# Interface mutations in a minibinder against a CBM2 domain-containing protein

The target was a CBM2 domain-containing protein from Micromonosporaceae.

Target sequence: MTVQPPGPTPTTPAPGGCTVSYLPNSWNNGFTAEVRVRNDGSAVSGWTVGFAFTAGQTVTNAWNATVTQSGGQVTARNAAWNGTIPAGGTVSFGFQGTHGGQNPSPTGFTLNGSGCRAG

Starting minibinder: SERRAFEEFFRLVRERAGGNTPPAFSTALDMWENGPNPEAAVRRFLRSNYPEFERLFRENGLSLAMLRALVA

All structures and binding outcomes described here were computed, and none was measured.

## Helices 2 and 3

The first step, Asp30Arg, replaced an aspartate on binder helix 2 that hydrogen-bonded to target Gln96. Grafting it onto the starting design was predicted to loosen its grip greatly. No reliable complex emerged, perhaps because the long, positive arginine could not reproduce a short polar contact. The starting sequence remained the working design, which changed only when a step improved on it.

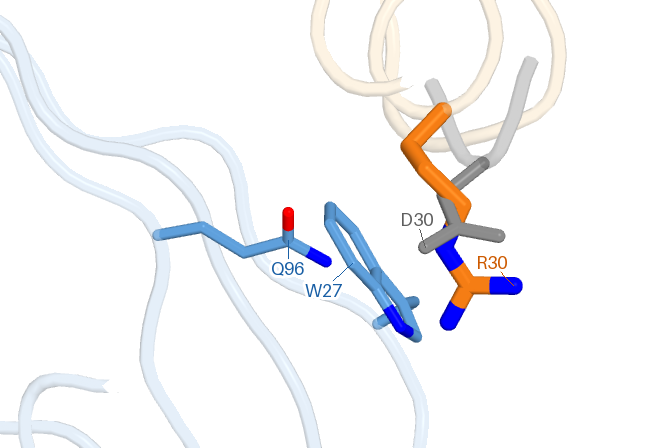
Asp30Arg beside target Trp27 and Gln96, with the old side chain gray, the new one orange and target residues blue. Throughout, dashed lines are the polar contacts of just the one model drawn; a bond that most other predictions lack is treated as absent in the text.

Asp30Leu was next paired with Asn49Arg, changing both the partner of target Gln96 and a helix 3 residue resting against target Trp63. The result was modelled as a far looser binder than the working design. Its placement was uncertain. Leucine's side chain cannot hydrogen-bond, but either mutation could have been responsible.

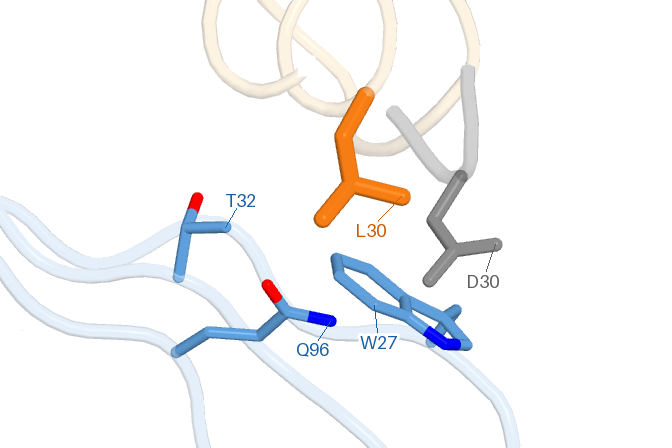
Asp30Leu with target Trp27, Thr32 and Gln96.

Thr27Val altered a helix 2 threonine that hydrogen-bonded to target Asn61 and Gln96 and lay against target Trp63 and Gln96. The expected effect on affinity was strongly detrimental. No binding mode was resolved, possibly because valine kept threonine's bulk without the hydroxyl that suited these polar neighbours.

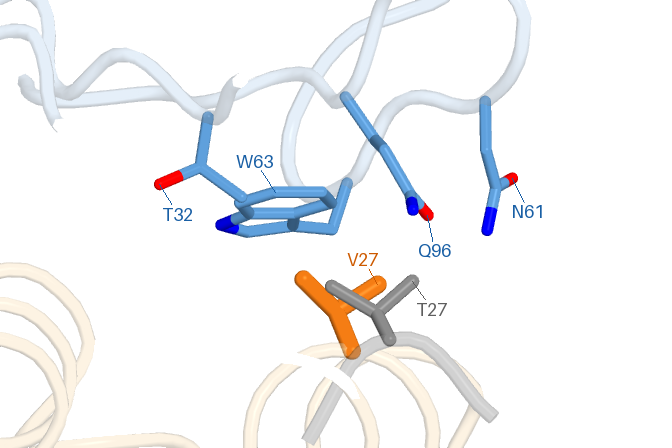
Thr27Val among target Thr32, Asn61, Trp63 and Gln96.

Asn34Asp changed a helix 2 asparagine that leaned on target Trp27. Predicted binding fell sharply, and the binder could not be placed reliably. Since the two side chains are almost identical in shape, the site probably preferred a neutral amide to a charge beside the indole ring.

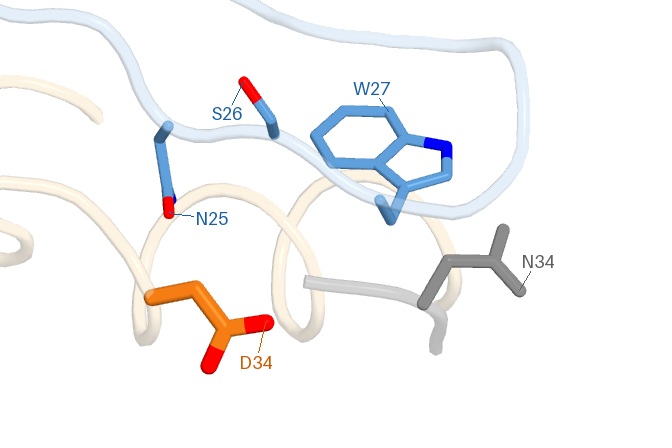
Asn34Asp laid onto the earlier pose, with target Asn25, Ser26 and Trp27.

Asn34Thr revisited the same contact with target Trp27. Versus the working design, this variant was predicted to be much the weaker binder. It gave no trustworthy complex, suggesting that neutrality was insufficient and that asparagine's shape also mattered.

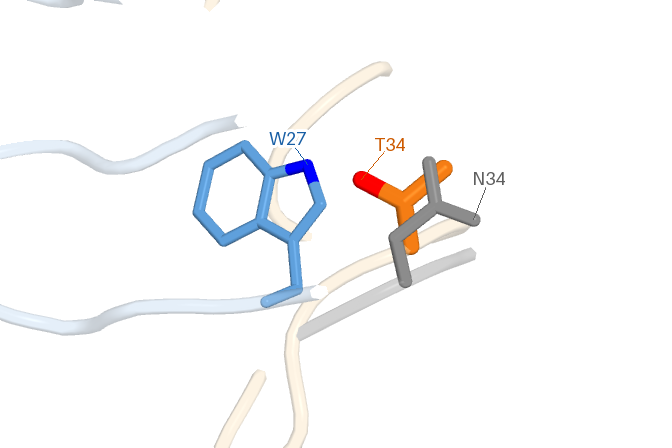
Asn34Thr beside target Trp27.

On helix 3, Phe45Trp enlarged a ring that sat against target Trp63. Adding it to the working design greatly loosened the modelled grip. The geometry was unresolved, but the larger ring may have crowded the target's tryptophan or the binder's own helices.

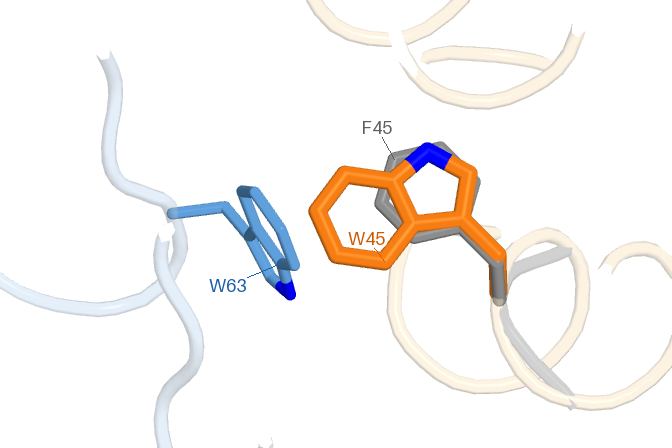
Phe45Trp laid onto the earlier pose, with target Trp63.

Thr27Leu returned to the threonine that contacted target Asn61, Trp63 and Gln96. The resulting design was computed to bind far more loosely. As with valine, no dependable arrangement was found, consistent with a site that had little room for bulky nonpolar groups.

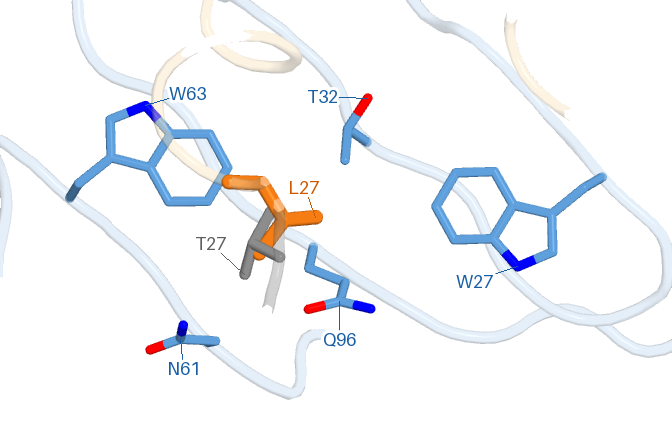
Thr27Leu among target Trp27, Thr32, Asn61, Trp63 and Gln96.

Ser48His replaced a helix 3 serine joined to target Asn64 by a backbone hydrogen bond. The predicted effect on affinity was severely detrimental. The new contacts could not be established, although an imidazole ring might have prevented the close approach that this bond required.

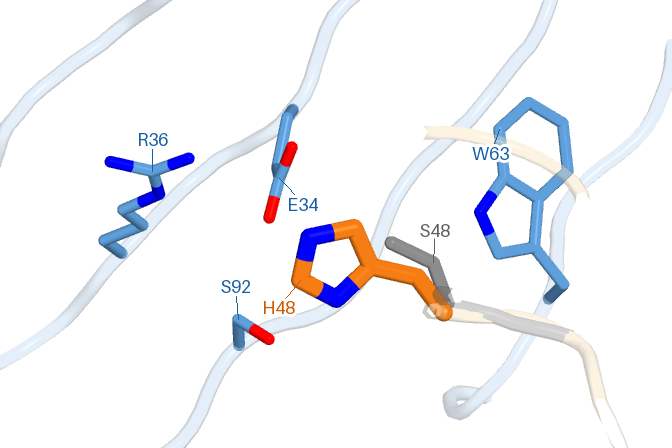
Ser48His laid onto the earlier pose, with target Glu34, Arg36, Trp63 and Ser92.

## The loops and the polar side of helix 3

Gly35Lys added a side chain in the loop after helix 2, where glycine only grazed target Trp27. Computed binding dropped steeply, with no clear docking position. A flexible, charged residue was plausibly a poor match for this aromatic surface.

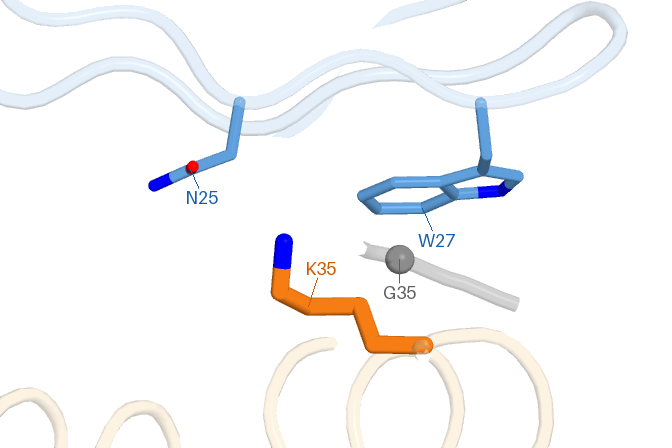
Gly35Lys near target Asn25 and Trp27.

Gly35Val and Ser48Tyr together changed the glycine near target Trp27 and the serine bonded to target Asn64. Versus the working design, the variant was expected to be the weaker binder. Its orientation was uncertain. Tyrosine may have been too large, as suggested for histidine, but the two effects could not be separated.

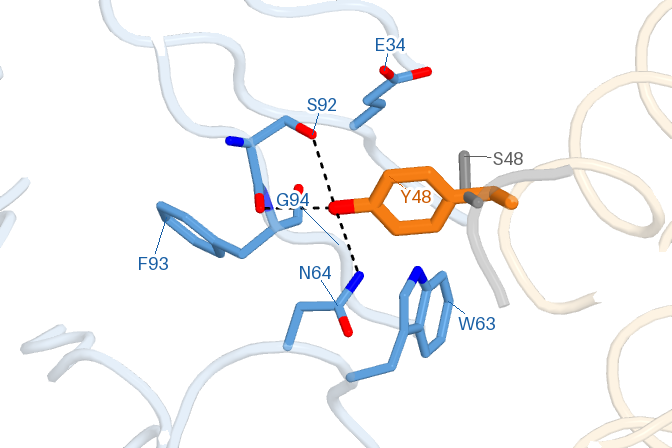
Ser48Tyr with target Glu34, Trp63, Asn64, Ser92, Phe93 and Gly94.

Thr21Val lay in the loop before helix 2, where threonine made no lasting contact with the target. Introducing it weakened the predicted grip greatly and left no credible complex. Interface contacts did not explain this loss.

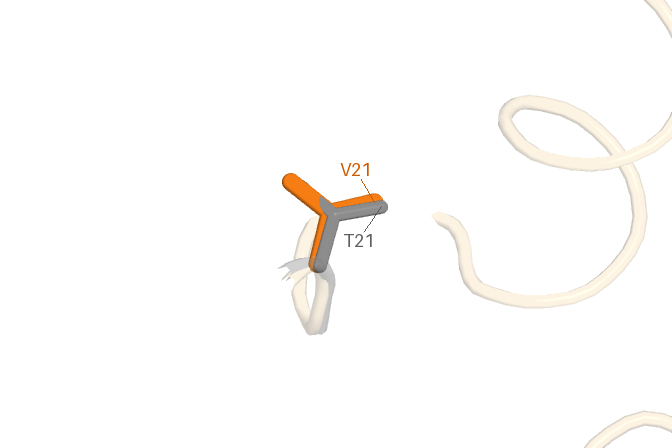
Thr21Val laid onto the earlier pose, with no target residue close enough to draw.

Arg44Glu reversed the charge of a helix 3 residue that formed a salt bridge with target Glu34 while lying near the similarly positive target Arg36. The product was modelled as a far looser binder and could not be positioned with confidence. Repulsion from target Glu34 presumably outweighed any attraction to target Arg36.

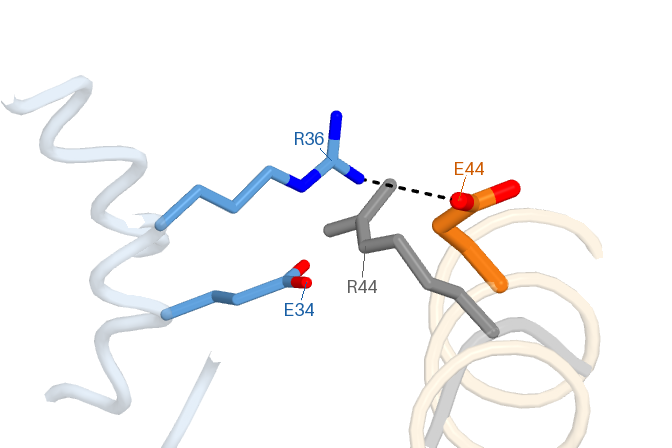
Arg44Glu with target Glu34 and Arg36.

Gly35Ile again replaced the loop glycine that skimmed target Trp27. The expected effect on affinity was beneficial, and the mutation entered the working design. Isoleucine settled against target Asn25 and Trp27, probably covering surface that glycine had left exposed. Elsewhere, binder Arg44 gained packing against target Glu34, while binder Pro36 lost its contact with target Asn25.

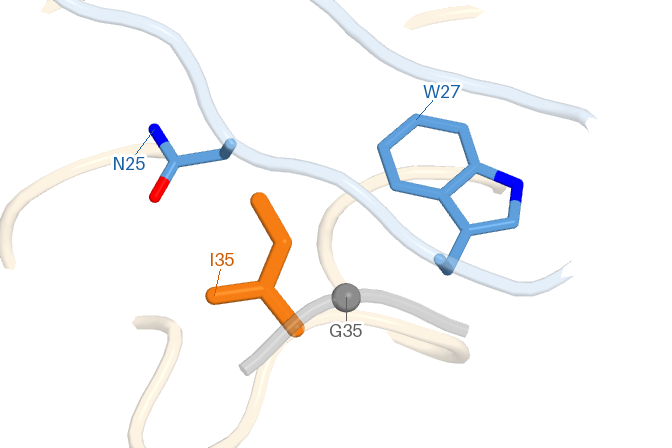
Gly35Ile near target Asn25 and Trp27.

## Around the two target tryptophans

Met31Gln altered a helix 2 methionine that, in the new working design, rested on target Thr32. Predicted binding was down by a wide margin, and no stable placement emerged. Glutamine has a similar length, so the loss likely reflected a polar amide entering a space suited to a nonpolar group.

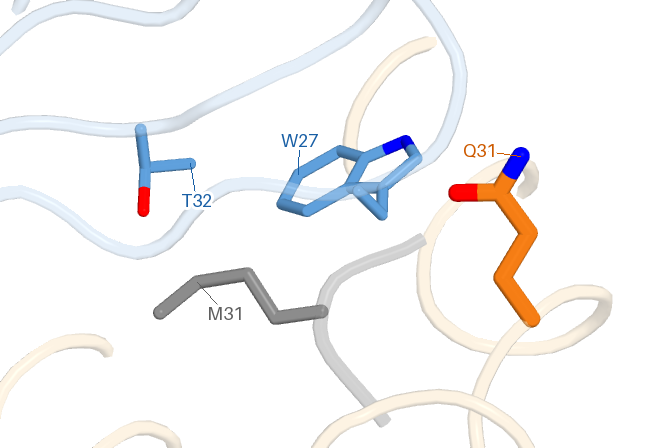
Met31Gln laid onto the earlier pose, with target Trp27 and Thr32.

Asn34Phe put an aromatic ring where asparagine met target Trp27. Against the working design, this variant was computed to be much the weaker binder. No convincing complex formed. Together with aspartate and threonine, phenylalanine pointed to a need for both the size and the chemistry of asparagine.

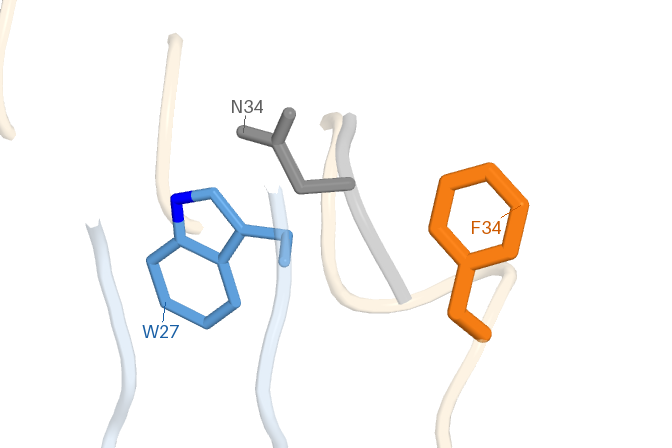
Asn34Phe laid onto the earlier pose, with target Trp27.

Phe45Leu exchanged the helix 3 ring against target Trp63 for a smaller aliphatic group. Grafting it onto the working design improved the predicted grip, and it was retained. Leucine kept the contact with target Trp63, binder Met31 regained one with target Trp27, and binder Arg44 lost its added packing on target Glu34. Given the result with tryptophan, less bulk here may have let the helices seat more comfortably.

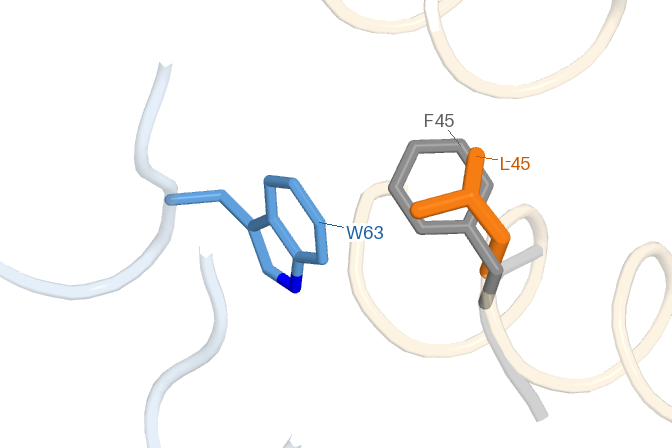
Phe45Leu beside target Trp63.

Thr27Ala and Asp30Asn were then combined on helix 2. The threonine had hydrogen-bonded to target Asn61 and Gln96 and touched target Trp63, while the aspartate bonded to target Gln96 and by now lay against target Trp27. The resulting design was modelled as a tighter binder, and both mutations were carried forward.

Binder Ala27 lost the hydrogen bonds but still packed against target Trp63 and Gln96, and binder Asn30 preserved both of the aspartate's contacts. Binder Ser26 now bonded to target Asn61 and Gln96, and binder Ala24 reached target Trp63. The small alanine may have allowed serine to take over threonine's polar role, although neither mutation was tested alone.

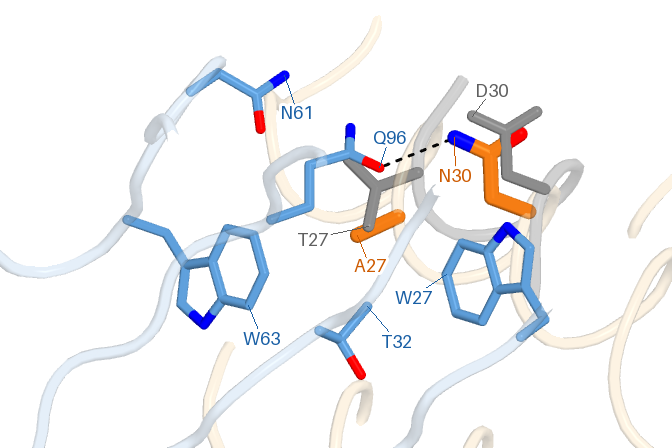
Thr27Ala and Asp30Asn among target Trp27, Thr32, Asn61, Trp63 and Gln96.

Asn34Glu and Ile35Ser changed two neighbours that lay against target Trp27, the isoleucine also touching target Asn25. The computed effect on affinity was strongly detrimental, and neither was kept. Glutamate still met target Trp27, and the new serine hydrogen-bonded to target Asn25. Binder Ser48 and Asn49 gained bonds to target Glu34 and Asn64, respectively, but binder Ser26 lost both of its bonds and binder Ser48 its backbone bond. The new polar contacts apparently did not repay these losses and that of the isoleucine packing, though each mutation's share was unknown.

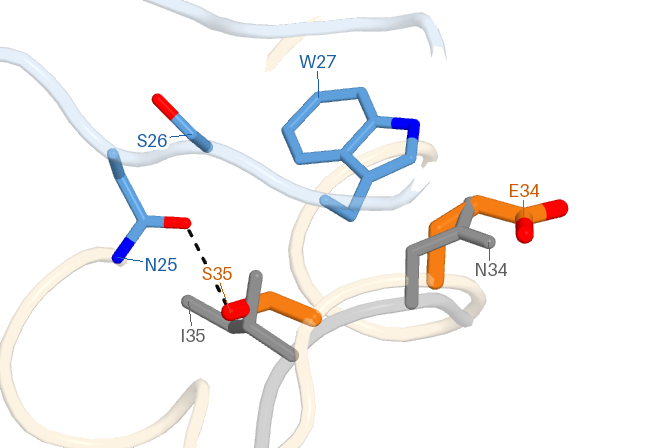
Asn34Glu and Ile35Ser with target Asn25, Ser26 and Trp27.

Pro23Val replaced a helix 2 proline that lightly brushed target Asn61, Ala62 and Trp63. Predicted binding was down, so proline stayed. Valine pressed against target Asn61, but binder Ser26 lost its bond to that residue and binder Met31 its contact with target Trp27, suggesting that the helix had shifted.

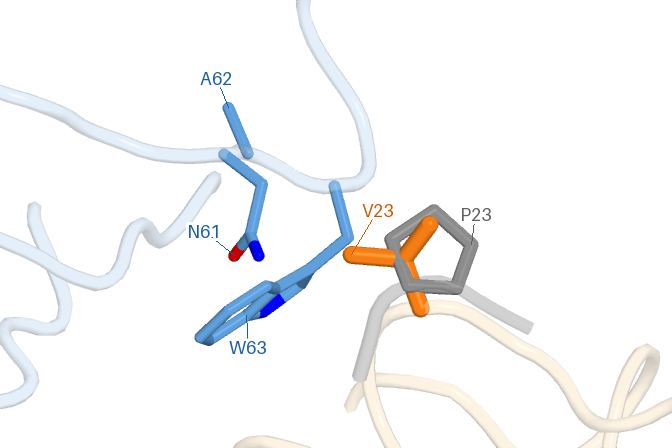
Pro23Val near target Asn61, Ala62 and Trp63.

## The interface as a whole

The best design carried Thr27Ala, Asp30Asn, Gly35Ile and Phe45Leu. It was predicted to bind far better than the starting design, with a confidently modelled interface.

Final sequence: SERRAFEEFFRLVRERAGGNTPPAFSAALNMWENIPNPEAAVRRLLRSNYPEFERLFRENGLSLAMLRALVA

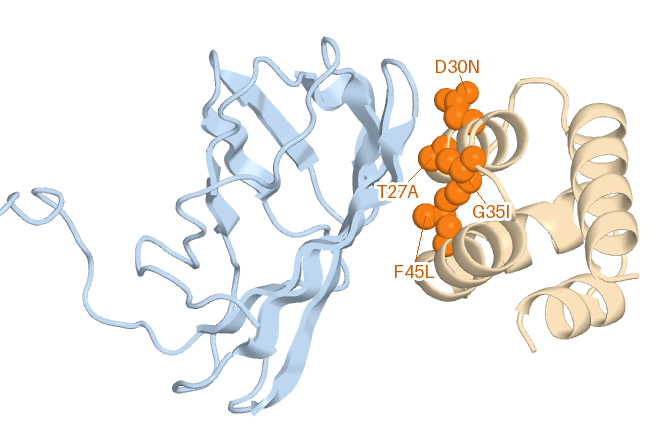
The final complex, with the target pale blue, the binder pale orange and side chains that differ from the start as orange spheres.

The predictions favored a binder that covered both target tryptophans with side chains of modest size. Around target Trp27 and Asn25, this meant nonpolar Met31 and Ile35 on the binder, together with Asn34, for which no tested replacement was tolerated. Target Trp63 was met by binder Ala24, Ala27, Leu45 and Asn49, with leucine preferred to either aromatic residue at position 45.

The favored polar contacts were hydrogen bonds from binder Ser26 to target Asn61 and Gln96, and from binder Asn30 to target Gln96, with Ala27 and Asn30 supported only as a pair. On helix 3, the predictions favored positive Arg44 opposite target Glu34 and the small Ser48 beside target Asn64.

They disfavored valine or leucine at binder position 27, arginine at 30, glutamine at 31, lysine at 35, a negative charge at 44 and added bulk at 45 or 48. They also favored keeping binder Thr21 and Pro23, even though these made little or no contact with the target.